Tuning a minibinder against 7,8-dihydroneopterin aldolase

A tryptophan on a short helix, with its broad ring and hydrogen-bonding nitrogen, is the landmark of this site on 7,8-dihydroneopterin aldolase from Betaproteobacteria. The structures and binding effects described here are a model's informed guesses, computed and never measured.

Target sequence: MDRIFISDLKVATRIGVYAWERQVAQTLLLNLEIGLPSEKPCHSDDLADALDYAAVVKRIEDVLDKHPYHLLERLAQAIAELVLTEFGAPWVKLSIAKLAPLPGVKALGVSIERQRGVA

Starting binder, 72 residues: GKSLPEMAEELKRSIRRRVKNGETKAAVSDHIAASMQKMAEMGHSEEHEERAVKIAKEAVALMDKLIAEANQ

Predicted complex (target, then binder):
């Protein structure tokens, strides 16, 4: 399956279960791989056949600007659902990490993989 | 070890230094969050949680004030 990737997308948001976390924005690092529904854009060179990855980034930024979720896992699920349903992707793999969340820890996060039509 | 008030004062000093050094709002905010994580883990009482929320609000307000002043 051909894939688009979005690497090291940084977005500031409020995330976490503790009350102080709702006061302070934290930078999240996102990495996405998004399956293409066909090889058609590789052969046609037609923009109409391509996934609009700039729109994907914009929608992710809009979701992270205001969202109700406290857990990284739930936020990751919401972003995956957005990619599958709003952009018609057959498959997505994504990770979301907090950078330097603890002494000696470079990143701490979640990685999920989802596909359309799997319950 | 350091007391919660001592760590809160260290955080304020660090915010002033980082803003003066031209760090972005995102970078300073990430620093506030990391410092708050350490302070929050020092206790588990409702009183301690209330103090942590107050420190976080004051740190963000200080950051915002200093960035606004730097942009004048």
């Amino acid at each position: 399956m051909d894939r688009i990737f979005i690497s090291d997308l940084k977005v500031a948001t409020r995330i976490g279960v503790y009350a102080w976390e709702r006061q302070v924005a934290q930078t999240l690092l996102l990495n996405l791989e998004i399956g293409l529904p066909s090889e058609k854009p590789c052969h046609s060179d037609d923009l109409a056949d391509a996934l609009d990855y700039a729109a994907v980034v914009k929608r992710i930024e809009d979701v992270l600007d205001k969202h109700p979720y406290h857990l990284l896992e739930r936020l990751a699920q919401a972003i995956a659902e957005l990619v599958l349903t709003e952009f018609g992707a057959p498959w997505v793999k994504l990770s979301i990490a907090k950078l330097a969340p603890l002494p000696g820890v470079k990143a701490l996060g979640v990685s999920i993989e989802r596909q359309r039509g799997v319950a | 070890g350091k007391s919660l008030p001592e760590m809160a004062e260290e955080l304020k000093r660090s915010i002033r230094r980082r803003v003066k050094n031209g760090e972005t709002k995102a970078a300073v905010s990430d620093h506030i969050a990391a410092s708050m994580q350490k302070m929050a883990e020092m206790g588990h009482s409702e009183e301690h949680e209330e103090r942590a929320v107050k420190i976080a609000k004051e740190a963000v307000a200080l950051m915002d004030k200093l960035i606004a002043e730097a942009n004048q």

The binder meets the target with two helices. On helix 2, Ser29 and Asp30 hydrogen-bond to target Ala25 and Thr27, Ile32 and Ala33 touch target Val24 and Gln26, and Met36, Gln37 and Ala40 lie against target Trp20. On helix 3, Val53, Ala56, Lys57 and Val60 cover target Ala19, Trp20, Gln23 and Val24. All mutations are in the binder, and each mutant is made from and compared with the running best, initially this design.

1. Q: Is p.Met36Leu something I'd regret ordering? A: Not really; predicted binding is about the same. Leucine rests on target Trp20 as methionine does, suggesting that either greasy side chain suits the ring. Binder Ala33 and Gln37 pick up target Val24 and Leu102 without evident benefit, and the starting design stays.

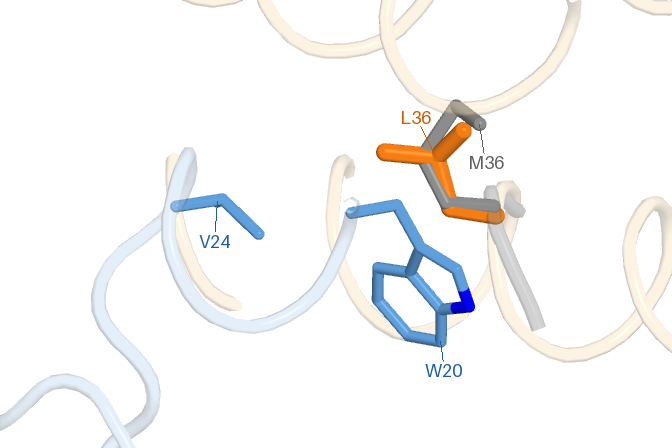
Position 36 in p.Met36Leu, with the old side chain gray, the new one orange, and target Trp20 and Val24 blue. Here and below, any dashes link polar atoms that lie close in one sampled model; the discussion ignores those that don't recur across predictions.

2. Q: How does p.Ser29Ile + p.Asp30Asn + p.Met36Tyr + p.Lys57His affect affinity? A: Predicted affinity falls sharply. The original residues bond to target Ala25 and Thr27 and touch Trp20 and Gln23. The mutant cannot be placed reliably on the target, so contacts cannot identify a culprit.

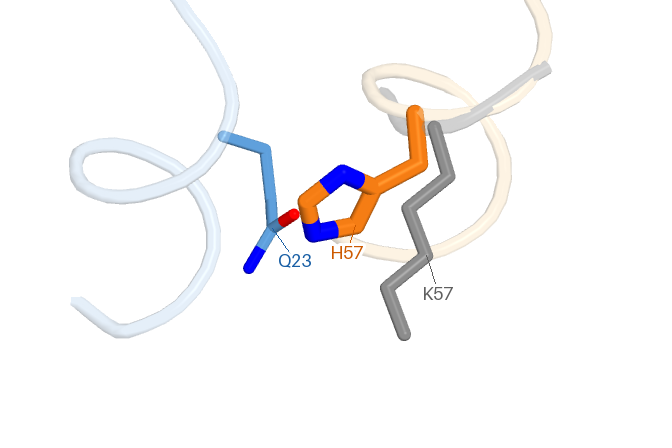
The p.Lys57His mutation near target Gln23, overlaid on the earlier pose.

3. Q: Is p.Asp30Leu + p.Lys38Met + p.Ala56Leu + p.Val60Trp a gain or a loss, in your view? A: Seemingly a large loss, as modelled. No dependable pose emerges. Leucine cannot make aspartate's hydrogen bonds to target Thr27, and extra bulk may crowd target Gln23 and Val24, but neither cause is isolated.

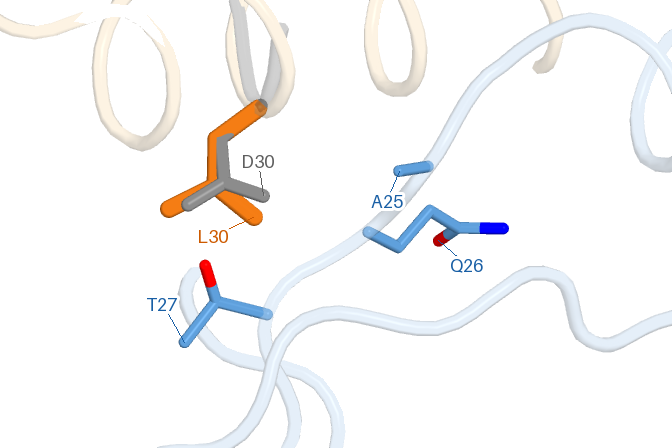
The p.Asp30Leu mutation near target Ala25, Gln26 and Thr27, overlaid on the earlier pose.

4. Q: What is the expected binding outcome of p.Gln37Met? A: Binding is expected to improve. Glutamine touches target Trp20, whereas methionine also reaches Tyr18. A flexible, nonpolar chain probably suits these aromatic rings better than an amide does. This mutant becomes the running best.

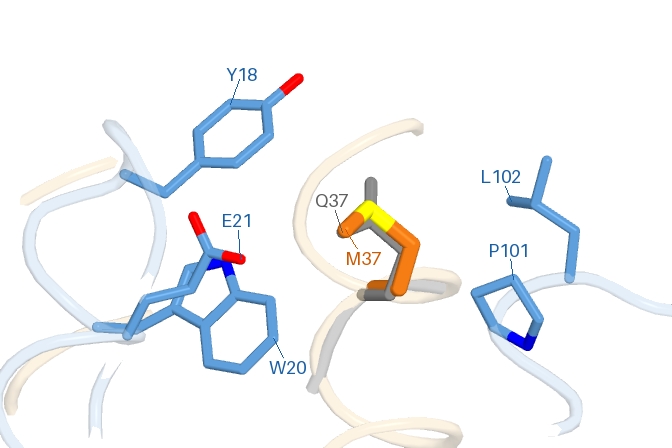
The p.Gln37Met mutation with target Tyr18, Trp20 and Leu102.

5. Q: Does p.Ser29Lys bind more tightly than the running best? A: No; predicted binding is much weaker. Serine's hydrogen bond to the backbone of target Ala25 gives way to simple contact with Val24. Lysine is presumably too long for such a close approach.

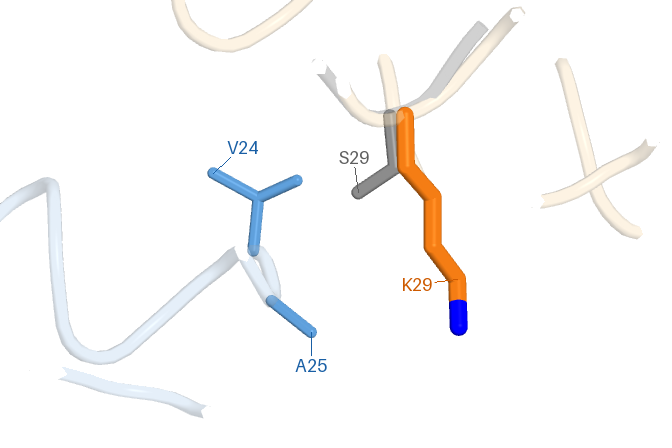
The p.Ser29Lys mutation beside target Val24 and Ala25.

6. Q: What's the verdict on p.Ser29Asp + p.Lys38Glu + p.Ala40Gly + p.Val53Leu? A: Unfavorable: weaker computed binding. Asp29 touches target Ala25 without the hydrogen bond, and Leu53 trades target Trp20 for Gln23, which binder Ala56 no longer contacts. Positions 38 and 40 lose faint contacts too, so the blame may be shared.

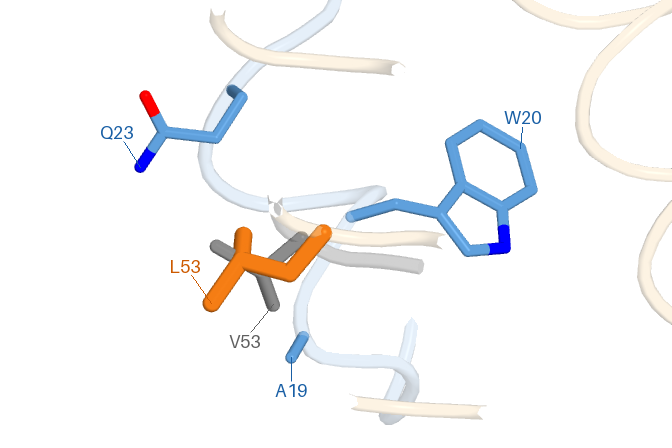
The p.Val53Leu mutation with target Ala19, Trp20 and Gln23.

7. Q: Would I regret ordering p.Asp30Ala + p.Ala56Gly + p.Lys57Arg + p.Val60Ser? A: Probably; modelled binding gets far worse. Position 30 lets go of target Thr27, and the binder sits differently. Gly56 and Ser60 now hydrogen-bond to target Trp20, and Arg57 to the backbone of target Ala100 and Pro101. These new bonds apparently cannot make up for the original arrangement.

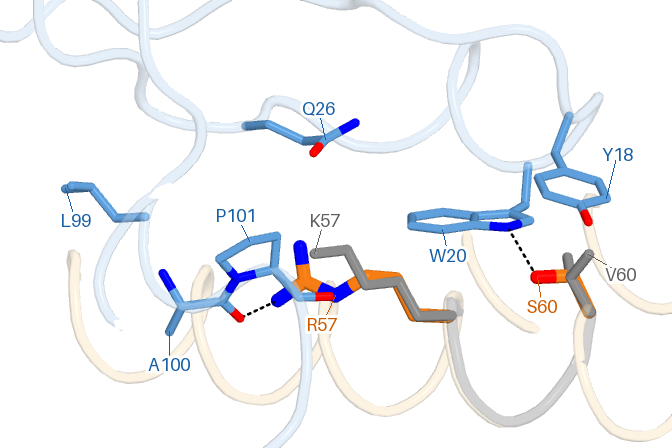
The p.Lys57Arg + p.Val60Ser mutations near target Tyr18, Trp20, Ala100 and Pro101, with the old binder overlaid on the new pose.

8. Q: What does p.Asp30Glu + p.Ile32Thr + p.Met37Gln + p.Val53Ala do to affinity? A: Computed affinity drops steeply. Glu30 only grazes target Ala25 and Thr27, and binder positions 29 and 30 both lose their hydrogen bonds. Thr32 keeps target Val24, but Gln37 gives up target Tyr18, while Ala53 and Ala33 leave target Trp20. Both polar and nonpolar losses likely contribute.

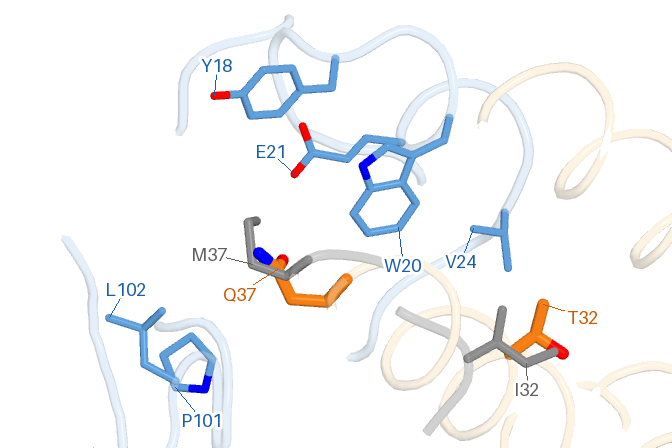
The p.Ile32Thr + p.Met37Gln mutations with target Tyr18, Trp20 and Val24.

9. Q: Would you call p.Met36Leu + p.Ala40Ser + p.Glu41Leu + p.Ala52Val a gain or a loss? A: A predicted gain. Where two alanines only skim target Trp20, Ser40 and Val52 sit against it, and serine adds a hydrogen bond. Leu36 stays on the ring, and Leu41 brushes target Tyr18, Leu102 and Pro103. Fuller enclosure of the tryptophan plausibly helps, though no single mutation can claim the credit. All four join Met37 in the running best.

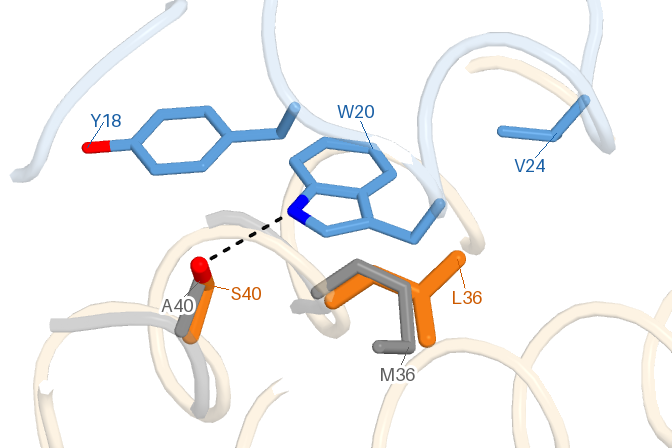
The p.Met36Leu + p.Ala40Ser mutations with target Tyr18, Trp20 and Val24.

10. Q: What should I expect from p.Leu36Gly + p.Met37Gln + p.Val52Leu + p.Met63Phe? A: Diminished binding, by the prediction. Gly36 hardly reaches target Trp20, and Gln37 lacks methionine's contacts with target Tyr18 and Leu102. Leu52 stays on the ring, and position 63 remains off the interface. Thinner nonpolar cover seems to outweigh binder Glu49's new contacts with target Tyr18 and Trp20.

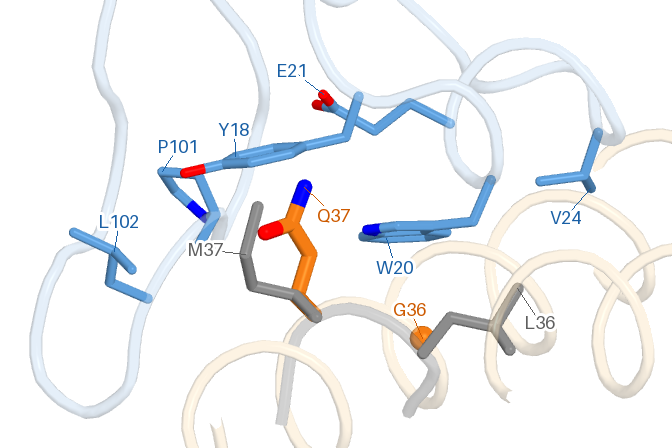
The p.Leu36Gly + p.Met37Gln mutations with target Tyr18, Trp20 and Leu102.

11. Q: Does p.Ala56Leu hold the target more tightly? A: No; modelled binding is far weaker. Leucine adds target Trp20 and Val24 to alanine's contact with Gln23, but binder Ile32, Val53 and Lys57 lose target Val24, Ala19 and Gln23, respectively. The larger side chain probably wedges its neighbors away.

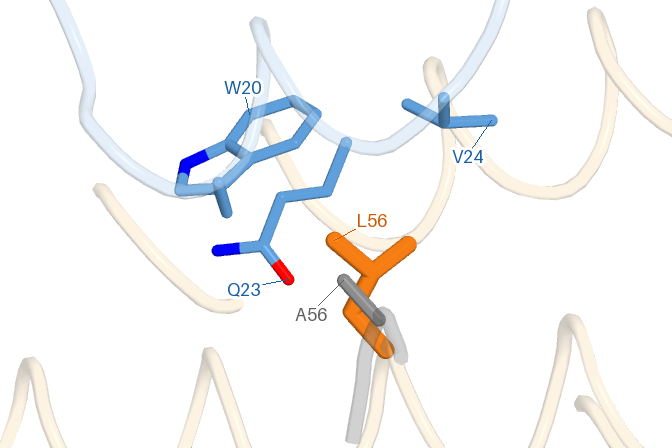
The p.Ala56Leu mutation among target Trp20, Gln23 and Val24.

12. Q: What's the verdict on p.Ile32Met + p.Leu41Glu + p.Ala56Leu + p.Lys57Arg? A: Unfavorable: much weaker predicted binding. There is no trustworthy pose to compare with the earlier contacts at target Gln23 and Val24. Leu56 is a reasonable suspect, given its effect alone.

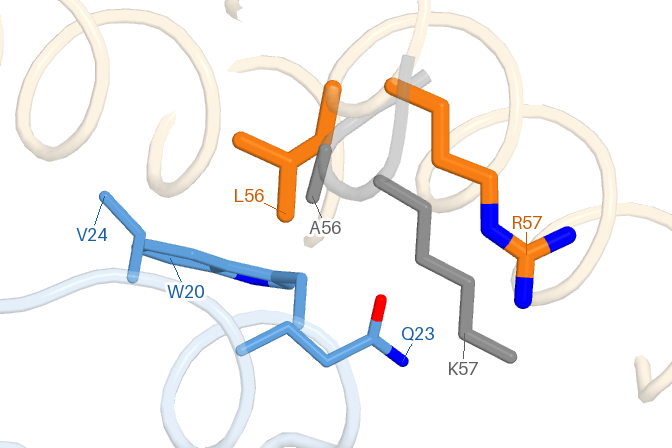
The p.Ala56Leu + p.Lys57Arg mutations with target Trp20, Gln23 and Val24.

13. Q: Is p.Ile32Leu + p.Ala33Gly + p.Lys38Ser + p.Ser40Ala an order I'd regret? A: Probably; computed binding is far worse. Leu32 loosens from target Val24, and Gly33 loses target Gln26 and only skims Trp20. Ala40 touches target Tyr18 but lacks the hydroxyl that bonds to Trp20, while position 38 still grazes target Pro103. Several small gaps may add up.

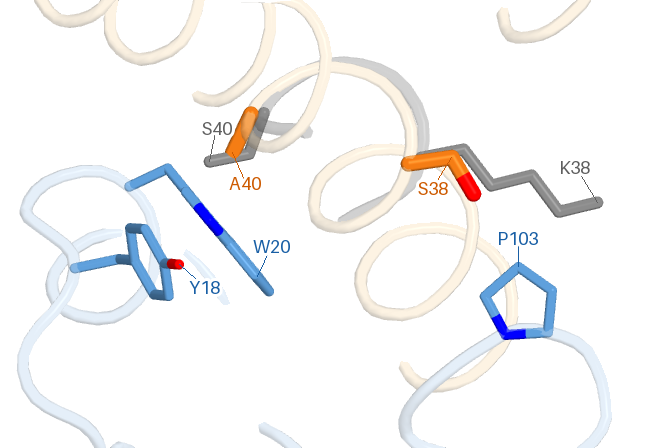
The p.Lys38Ser + p.Ser40Ala mutations with target Tyr18, Trp20 and Pro103.

14. Q: How does p.Lys38Ser alone affect affinity? A: No discernible effect is predicted. Either side chain merely brushes target Pro103, which suggests that the previous loss comes from the other mutations. The running best keeps Lys38.

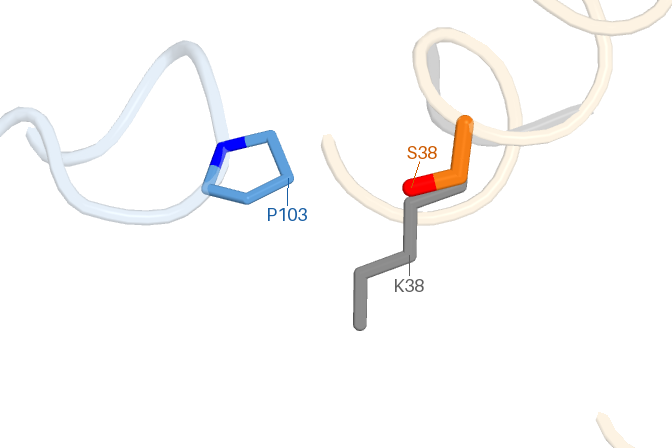
The p.Lys38Ser mutation near target Pro103.

15. Q: Is p.Lys57Ile a gain or a loss? A: Seemingly neither; the prediction is a wash. Isoleucine lies against target Gln23 as lysine does, so the positive charge appears dispensable. Lys57 stays.

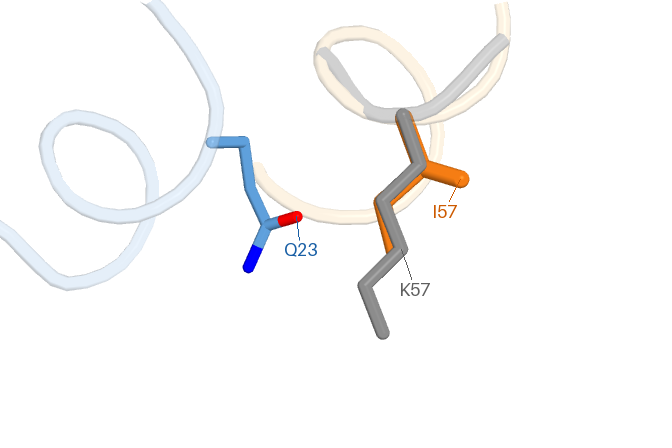
The p.Lys57Ile mutation beside target Gln23.

16. Q: What is the expected outcome of p.Ala33Gly + p.Leu36Ile + p.Leu41Phe + p.Glu49Val? A: Greatly diminished binding is expected. Ile36 keeps target Trp20 and Phe41 settles on target Leu102, but Gly33 again loses target Gln26, and Val49 lacks glutamate's bond to target Ala19. Binder Ser40 and Ala56 also part from target Trp20 and Gln23. Glycine, which removes a methyl group and tends to loosen helices, is a plausible but unproven cause.

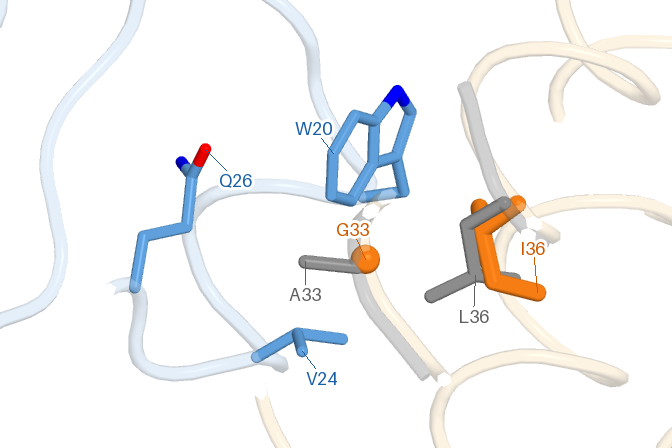
The p.Ala33Gly + p.Leu36Ile mutations with target Trp20, Val24 and Gln26.

17. Q: Does p.Asp30Glu bind more tightly than the running best? A: No; predicted binding is weaker. Glutamate still bonds to the side chain of target Thr27 but misses its backbone, and binder Ser29 loses its bond to target Ala25. With the charge unchanged, the extra length probably spoils the geometry.

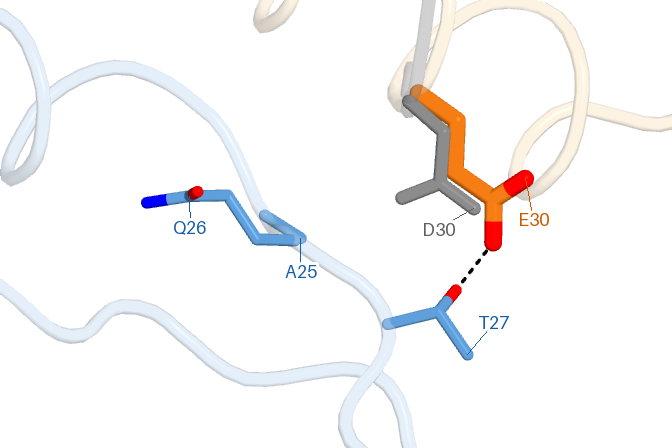
The p.Asp30Glu mutation beside target Ala25, Gln26 and Thr27.

18. Q: What's the binding verdict on p.Glu49Gly? A: Indifferent: no real change is predicted. Glycine gives up both the contact with target Ala19 and the hydrogen bond to its backbone, and the contacts don't explain why this costs so little. Glu49 stays.

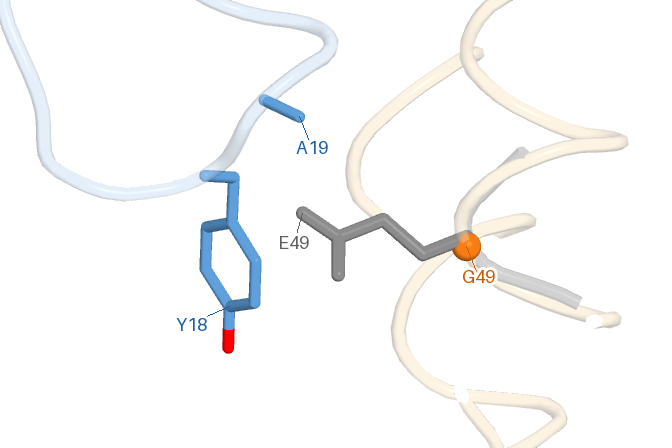
The p.Glu49Gly mutation near target Tyr18 and Ala19.

The best design overall is mutant 9, which differs from the start by p.Met36Leu + p.Gln37Met + p.Ala40Ser + p.Glu41Leu + p.Ala52Val. Its interface is modelled with confidence, and its predicted binding is far better than the starting design's.

Final sequence: GKSLPEMAEELKRSIRRRVKNGETKAAVSDHIAASLMKMSLMGHSEEHEERVVKIAKEAVALMDKLIAEANQ

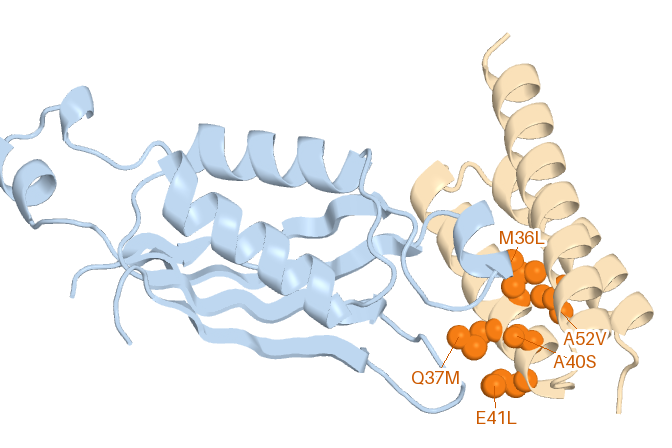
The final complex, with the target pale blue, the binder pale orange and the changed side chains as orange spheres.

The predictions favor a binder that surrounds target Trp20 with mostly nonpolar side chains. Methionine at binder position 37, which also reaches target Tyr18 and Leu102, is the only gain shown on its own. Leu36, Ser40, Leu41 and Val52 are favored as a group, with serine hydrogen-bonding to the tryptophan. Binder Ala33 and Val53 complete the enclosure, while Ile32 and Val60 cover target Val24.

They also favor short polar side chains, binder Ser29 and Asp30, against the backbone of target Ala25 and Thr27, and a small alanine at position 56 facing target Gln23. Binder positions 38, 49 and 57 each tolerate the replacement tested alone. The predictions argue against longer side chains at 29 and 30, bulk at 56 and, less certainly, glycine at 33 or 36.